# Mutating a minibinder against an ester cyclase

The target is an ester cyclase from the Terrabacteria group.

Target sequence: MSTERTRETMEAYLDALMKRGAYGQYFTDAVTFTLMGSGQAVQGQPAVEGFIRFLHEQAFDAQPRVRTVISGDGQAALEADFIGTHAGEFLGVPATGRSVHVPYSVTYDLAGDKITALRVYMPMDVLMQQLSASAPAPAGA

Starting binder sequence: SDEELIEQMKSIIEQMKRVKGNKGMKPEEKEGYMAFKKSQFDVTEEQVSEDVSDLKEEMEKLLQ

Backbone model:
């Protein structure tokens, strides 16, 4: 594995992700997706791809907007915005039609031309507040 | 407490049943979302009661 090889894989993966294409081809069979705040995880290519599609195409009608991609040898990092509309049930909240815009990051492990792990750092409190819009400011000021 | 955990698990089981029955979702989307919901209990290391073990088994059956 090389830095150039990792960069090429990440570019192809992100292009397919943004186009809602066949991005599951870039996952190993045993890939994991972990939401790092809660530790919740999904394992296996069909389930991980399915959860990512659920997020972008079912729970939300959403796209990532890439800010930065950093690639190393067998590792990568993404800084992006999750931008879209709350279009379906998500974590017990029925569709609201509200806009969401949440900055997040992901770190990746790769082996060969495939992603073996996605570690997702999403500020879920910000996302859930955008769905409800009623919570007072935390500072109490 | 065990009582709060049991109630949370039962709530998640009901949510997983609704996802499994959602004909508007593709099978892999259902699998991914149900697995995500179940995984919140995978980080719990205080699972010693038979009731909690039974509820985890029920979640696994839904994923089949």
């Amino acid at each position: 594995m090389s830095t150039e090889r990792t960069r090429e894989t990440m570019e192809a993966y992100l292009d397919a992700l943004m186009k809602r294409g066949a991005y599951g081809q870039y996952f190993t069979d045993a890939v994991t997706f972990t939401l790092m705040g809660s530790g919740q995880a999904v394992q296996g290519q069909p389930a991980v791809e399915g959860f990512i599609r659920f997020l972008h195409e079912q729970a939300f009608d959403a796209q990532p907007r890439v800010r930065t991609v950093i690639s190393g040898d067998g590792q990568a990092a993404l800084e992006a915005d999750f931008i879209g509309t709350h279009a379906g049930e998500f974590l017990g909240v029925p569709a609201t039609g509200r806009s969401v815009h949440v900055p997040y990051s992901v770190t990746y492990d790769l082996a060969g031309d495939k992603i073996t792990a996605l570690r997702v750092y999403m500020p879920m409190d910000v996302l859930m507040q955008q769905l409800s819009a009623s919570a007072p400011a935390p500072a109490g000021a | 407490s065990d009582e709060e955990l049991i109630e949370q698990m039962k709530s998640i089981i009901e949510q997983m049943k609704r996802v499994k029955g959602n004909k508007g979702m593709k099978p892999e989307e259902k699998e991914g979302y149900m697995a995500f919901k179940k995984s919140q209990f995978d980080v719990t290391e205080e699972q010693v009661s038979e009731d909690v073990s039974d509820l985890k088994e029920e979640m696994e059956k839904l994923l089949q």

Every structure and binding outcome described here was predicted by computer rather than measured.

## V43I, E46A and D51N

Together, V43I, E46A and D51N gave a better predicted binder than the starting design. V43, on the binder's second helix, had made no steady contact, whereas the longer isoleucine reached the target's G39 and Q40. Positions 46 and 51 stayed out of the interface.

On the binder's first helix, Q15 gained a hydrogen bond to the backbone of target G92, and R18 formed a salt bridge with target E89. Binder Y33 meanwhile lost its hydrogen bonds to target E89 and L91. The added contacts may have outweighed that loss, though no single mutation could be credited. This variant became the reference.

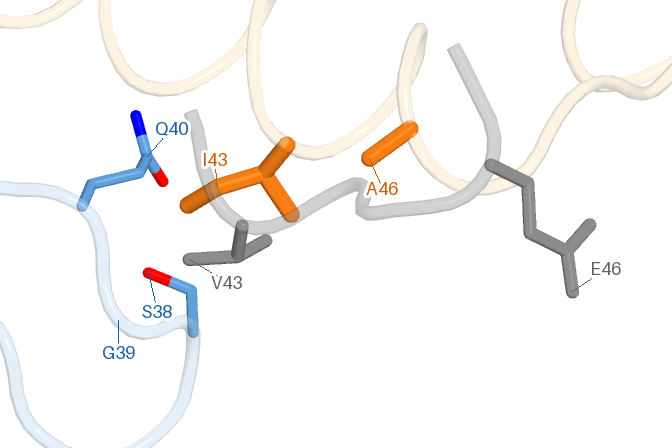
V43I and E46A with target S38, G39 and Q40, showing old side chains in gray, new ones in orange and target residues in blue. The close-ups each come from a single predicted structure, whose polar contacts are dashed; the text counts only contacts that most of the models share.

## R18M and E29D

Predicted binding was far weaker with R18M and E29D, and the variant had no reliable placement on the target. Methionine could not replace R18's salt bridge to target E89. Binder E29 had rested against target R53, F54 and Q58, hydrogen-bonding to Q58. Aspartate kept the charge but, being a carbon shorter, may have lacked the reach.

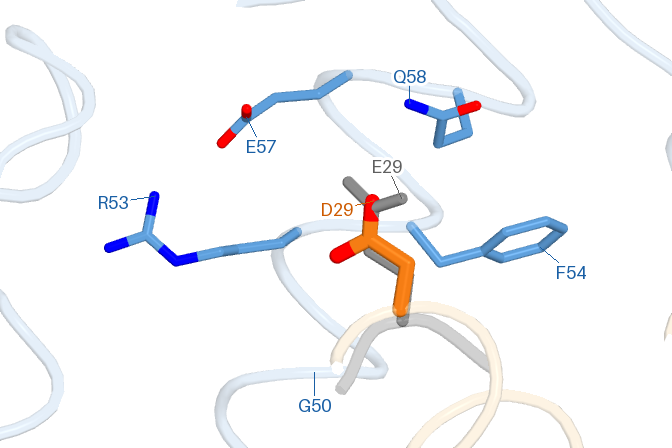
E29D with target G50, R53, F54, E57 and Q58.

## Q15K and A35G

The pair Q15K and A35G was predicted to be severely damaging, leaving no trustworthy model of the complex. Binder Q15 had lain against target L91 and G92, and lysine may have been unable to reproduce its backbone hydrogen bond. A35G removed the methyl group that touched target V42 and put a flexible glycine into a helix, where it is usually destabilizing.

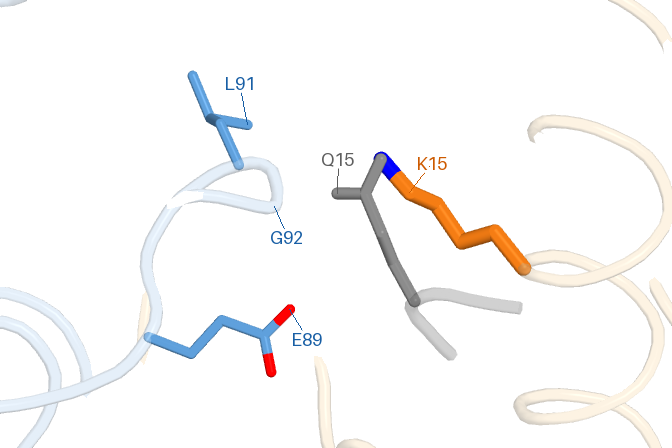
Q15K, overlaid on the reference pose, with target E89, L91 and G92.

## Q15I, E31F and A35R

Combining Q15I, E31F and A35R produced a much poorer predicted binder, whose position on the target was uncertain. Isoleucine's side chain could not hydrogen-bond to target G92. The other mutations put bulky groups where binder E31 had met target A47 and binder A35 had met target V42, so crowding was also plausible.

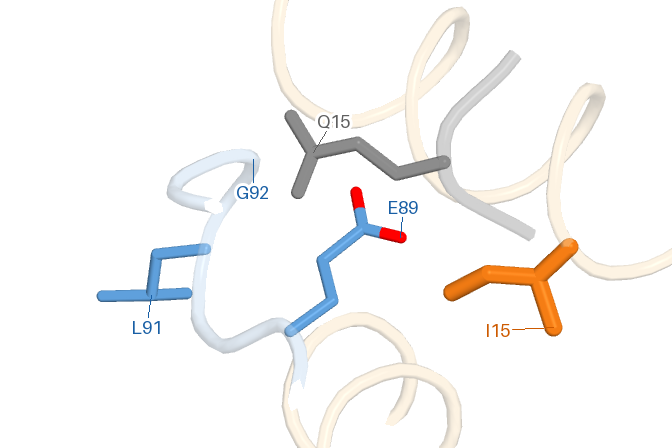
Q15I, overlaid on the reference pose, with target E89, L91 and G92.

## M25L and T44I

With M25L and T44I, predicted binding was stronger. Leucine, in the loop before the binder's second helix, covered target F54 and Q58 as methionine had, while position 44 remained out of contact. Binder E29 lost touch with target R53, but Y33 gained packing against target F51 and F90 and recovered its hydrogen bond to the L91 backbone.

Leucine is less flexible than methionine, and isoleucine generally suits a helix better than threonine, so either might have helped seat Y33 among the target's aromatic rings. Both were carried into the new reference.

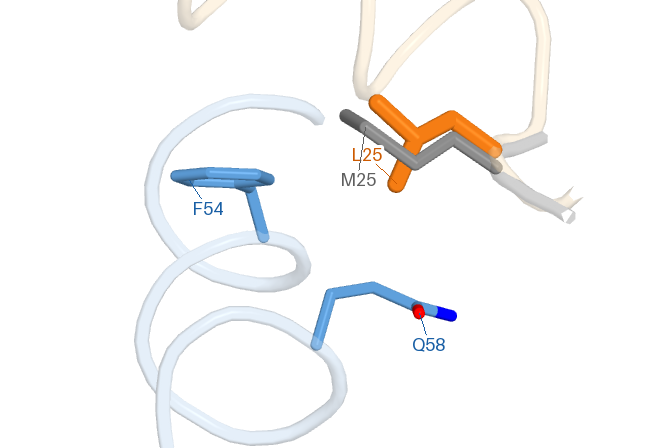
M25L with target F54 and Q58.

## Q15Y, E31M and F36I

The variant carrying Q15Y, E31M and F36I was a far poorer predicted binder and could not be placed reliably. Binder F36 had spread across target L35, Q40, V42 and F51, a largely hydrophobic patch that a smaller, branched isoleucine would probably fill less well. The loss of Q15's amide beside target G92, or of E31 beside target A47, could also have mattered.

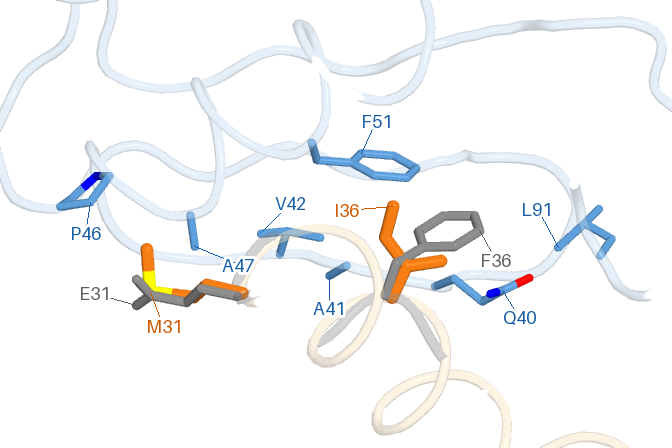
F36I and E31M, overlaid on the reference pose, with target Q40, A41, V42, P46, A47, F51 and L91.

## R18K and E29Q

R18K and E29Q were predicted to be highly damaging together. Lysine preserved the salt bridge to target E89 but lost arginine's packing against it. Glutamine removed a negative charge near target E57 and touched target R53 and F54, but no longer Q58. Binder Y33 also lost its contacts with target F51, F90 and the L91 backbone. Side-chain shape therefore seemed to matter as well as charge, since even these conservative swaps disturbed the fit.

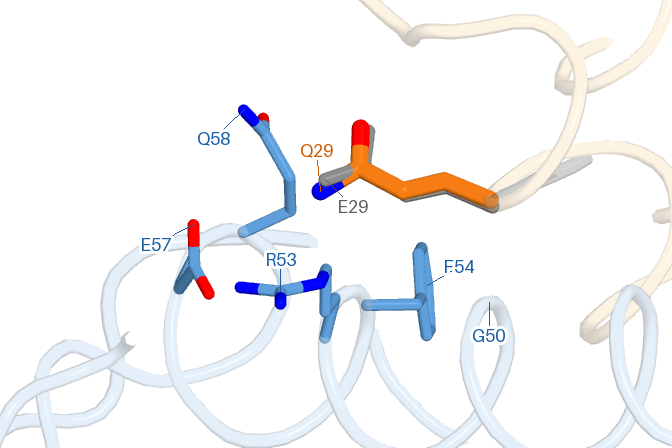
E29Q with target G50, R53, F54, E57 and Q58.

## E28D and Q40L

Predicted binding became much weaker on introducing E28D and Q40L, and no dependable pose emerged. Binder E28 had leaned on target G50, and binder Q40 on the target's own Q40. One mutation shortened a side chain and the other set a hydrocarbon against a polar amide, but this variant alone could not separate their effects.

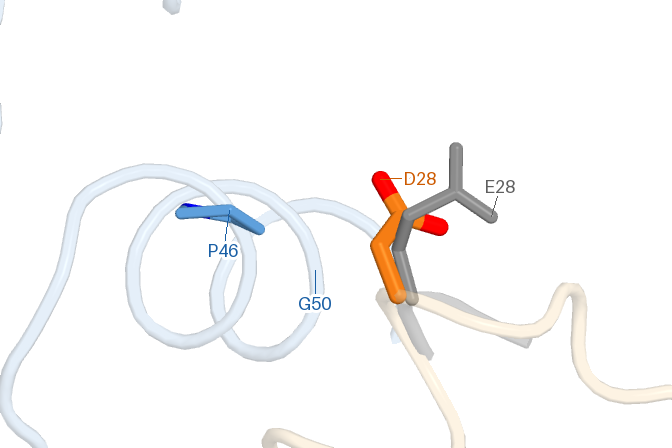
E28D, overlaid on the reference pose, with target P46 and G50.

## E28D, Q40H and I43Q

E28D, Q40H and I43Q made a much poorer predicted binder. Binder D28 only grazed target P46, G50 and F51, while H40 retained the contact with target Q40. Binder Q43 also touched that residue, and traded isoleucine's packing on target G39 for hydrogen bonds to the backbone of S38 and G39. Such bonds at an exposed edge compete with water, and may have been worth less than the nonpolar contact they replaced.

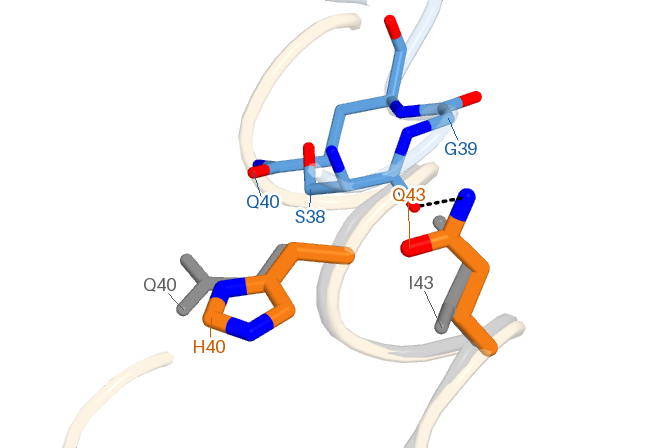
I43Q and Q40H with target S38, G39 and Q40.

## Q15L and I43L

For Q15L with I43L, predicted binding was far weaker. Binder L43 touched target G39 and Q40, as isoleucine had. Binder L15 still met target L91 but lost both the packing and the hydrogen bond at G92, and binder Y33 lost its hold on target F51, F90 and L91. The contacts pointed more toward position 15, although neither mutation was tested alone.

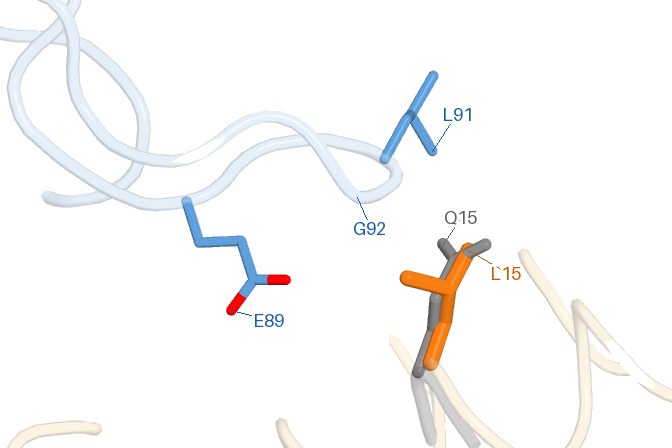
Q15L with target E89, L91 and G92.

## E29L, S39T and I43M

The set E29L, S39T and I43M was predicted to be very damaging, with no well-defined binding position. Leucine removed the binder's polar group near target Q58, and methionine replaced the compact I43 with a more mobile chain. Binder S39 had sat against target Q40 and A41, hydrogen-bonding to the A41 backbone. Threonine kept the hydroxyl, but its extra methyl may not have fitted so close to that strand.

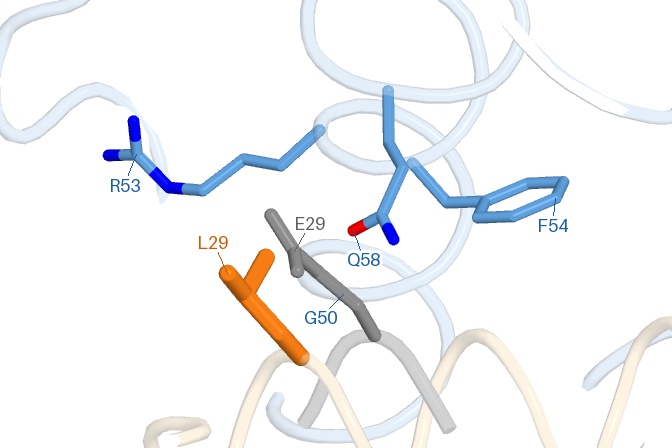
E29L with target G50, R53, F54 and Q58.

## E28D and K37L

Pairing E28D with K37L was predicted to be advantageous. Both direct contacts became lighter: binder D28 merely brushed target P46, G50 and F51, and L37 scarcely reached target L91, against which lysine had packed. Binder F36, however, now contacted L91, so replacing the neighboring lysine may have let the ring settle more fully.

This variant became the reference. It also showed that E28D could be accommodated, which shifted suspicion for the earlier losses onto the mutations that had accompanied it, such as Q40L.

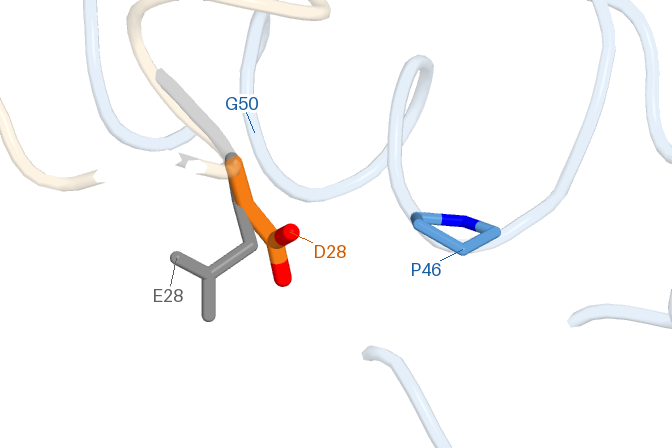
E28D with target P46 and G50.

## M9L and Q40H

M9L and Q40H were predicted to be tolerated, with little change in binding. Binder position 9 made no steady target contact before or after, and histidine met target Q40 as glutamine had, though binder F36 lost contact with target L91. The reference was kept. With E28D and Q40H now accommodated together, I43Q became the likeliest cause of the earlier loss involving all three.

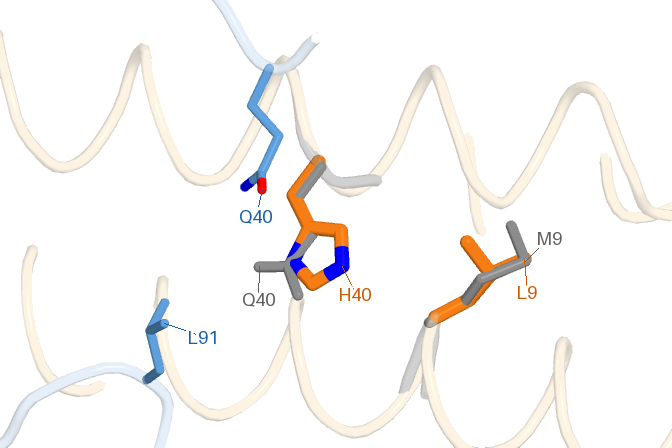
Q40H and M9L with target Q40 and L91.

## E31K and E50V

Predicted binding stayed about the same with E31K and E50V. Binder K31 lay against target A47 just as glutamate had, suggesting that this contact used the side chain's carbon stem and cared little about its charge. Binder position 50 remained clear of the target, and S39 lost its packing against target A41. Neither mutation was carried forward.

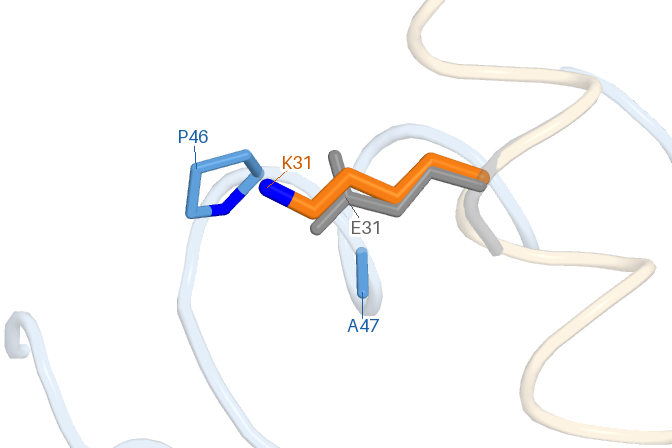
E31K with target P46 and A47.

## A35F and S39I

A far poorer predicted binder resulted from A35F and S39I, and its pose was unreliable. Both enlarged small binder residues facing a target strand, A35 at V42 and S39 at Q40 and A41. The extra bulk may have held the helix away, and isoleucine also lacked the hydroxyl for bonding to the A41 backbone.

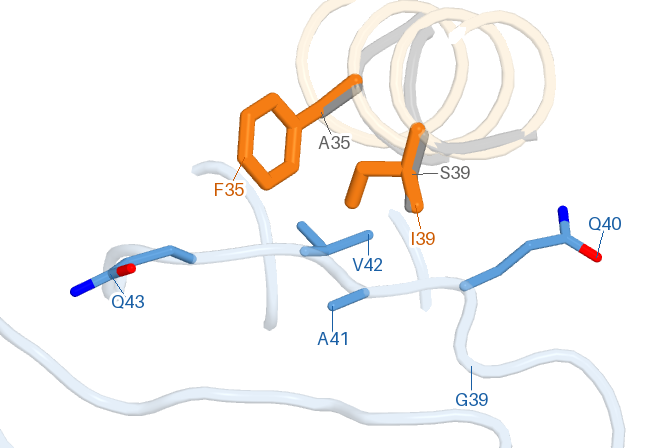
A35F and S39I, overlaid on the reference pose, with target G39, Q40, A41, V42 and Q43.

## R18Q and G32L

R18Q together with G32L was predicted to be severely damaging, and no convincing complex formed in the model. Neutral glutamine could not make a salt bridge with target E89. Binder G32 had only skimmed target V42, A47, G50 and F51, but a glycine can allow close approach precisely because it has no side chain. Leucine may have had no room there.

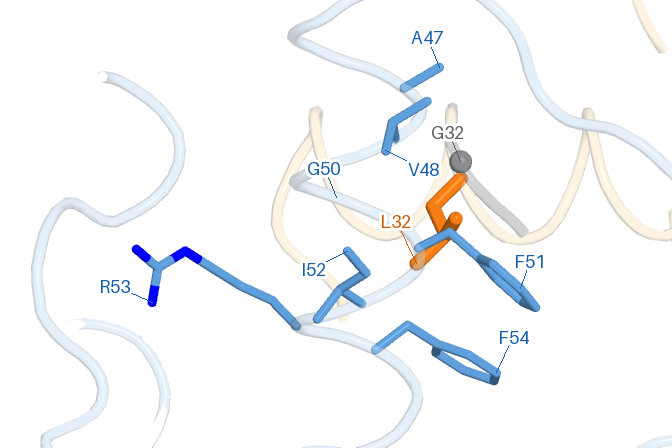
G32L, overlaid on the reference pose, with target A47, V48, G50, F51, I52, R53 and F54.

## E29K, Y33L and A35G

Predicted binding was much weaker for E29K, Y33L and A35G, with the binder's placement left in doubt. Leucine lacked both the ring that binder Y33 had set against target F51, F54 and F90 and the hydroxyl that reached the L91 backbone. Lysine might have complemented target E57 but risked the hydrogen bond to Q58, and glycine again removed the methyl facing target V42.

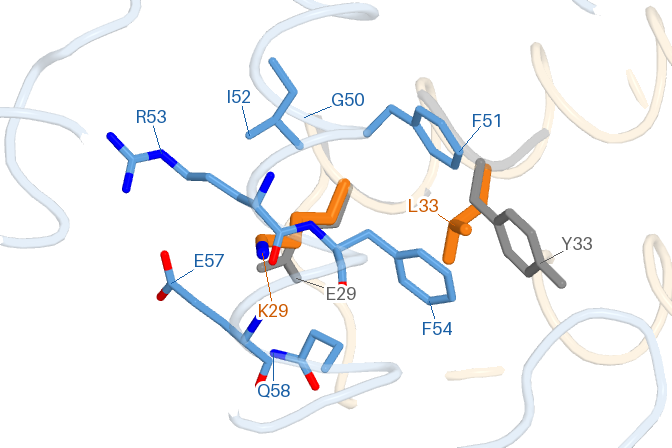
Y33L and E29K, overlaid on the reference pose, with target G50, F51, I52, R53, F54, E57 and Q58.

## Q15D, E31K and Y33H

Q15D, E31K and Y33H yielded a far poorer predicted binder with no credible pose. Since E31K had been tolerated before, the other mutations were the likelier causes. Aspartate was shorter than Q15 and brought a negative charge near target E89. Histidine was smaller and more polar than Y33, and probably could not span the aromatic patch to reach target L91.

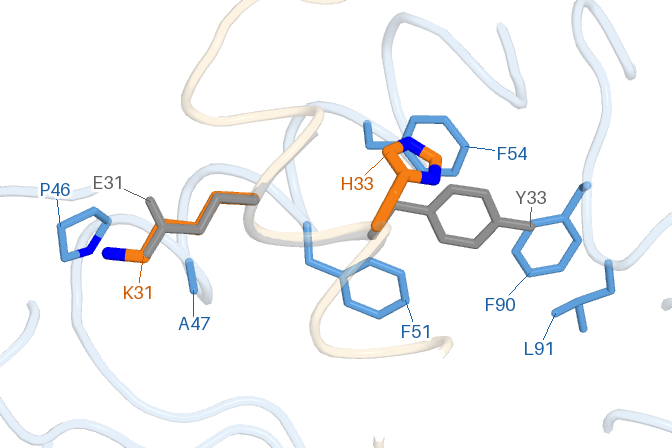
Y33H and E31K, overlaid on the reference pose, with target P46, A47, F51, F54, F90 and L91.

## The final design

The best design was the reference established by E28D and K37L, which also carried M25L, V43I, T44I, E46A and D51N. It was a far better predicted binder than the starting design, and its interface was modelled with confidence.

Final binder sequence: SDEELIEQMKSIIEQMKRVKGNKGLKPDEKEGYMAFLKSQFDIIEAQVSENVSDLKEEMEKLLQ

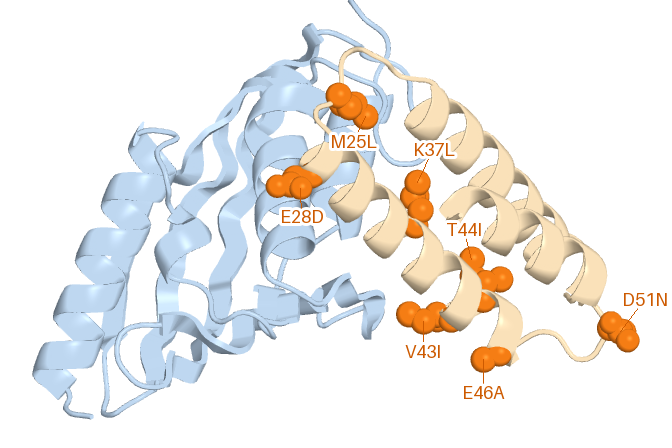
The whole final complex, with the target in pale blue, the binder in pale orange and side chains that differ from the start as orange spheres.

## What this target wants from a binder

Because mutations always came in groups, preferences at individual positions remain inferences. The predictions favor an aromatic center: binder Y33 against target F51, F54 and F90, with a hydrogen bond to the L91 backbone, and binder F36 against target L35, Q40, V42, F51 and L91. Next to these they favor small binder residues, namely G32, A35 and S39, the last bonding to the backbone of target A41.

At the edges, the predictions favor binder Q15 for the backbone of target G92, R18 for target E89, and E29 for target F54 and Q58, despite the like charge of nearby E57. Nonpolar L25 and I43 complete the binder's interface, covering target F54 and Q58 on one side and G39 and Q40 on the other. There is some latitude at binder position 31 (glutamate or lysine) and position 40 (glutamine or histidine).

The predictions argue against shrinking the binder's aromatic residues, enlarging positions 32, 35 or 39, or placing glycine at 35. They also disfavor leucine at 40 and replacement of Q15, R18, E29 or I43, even by chemically similar residues.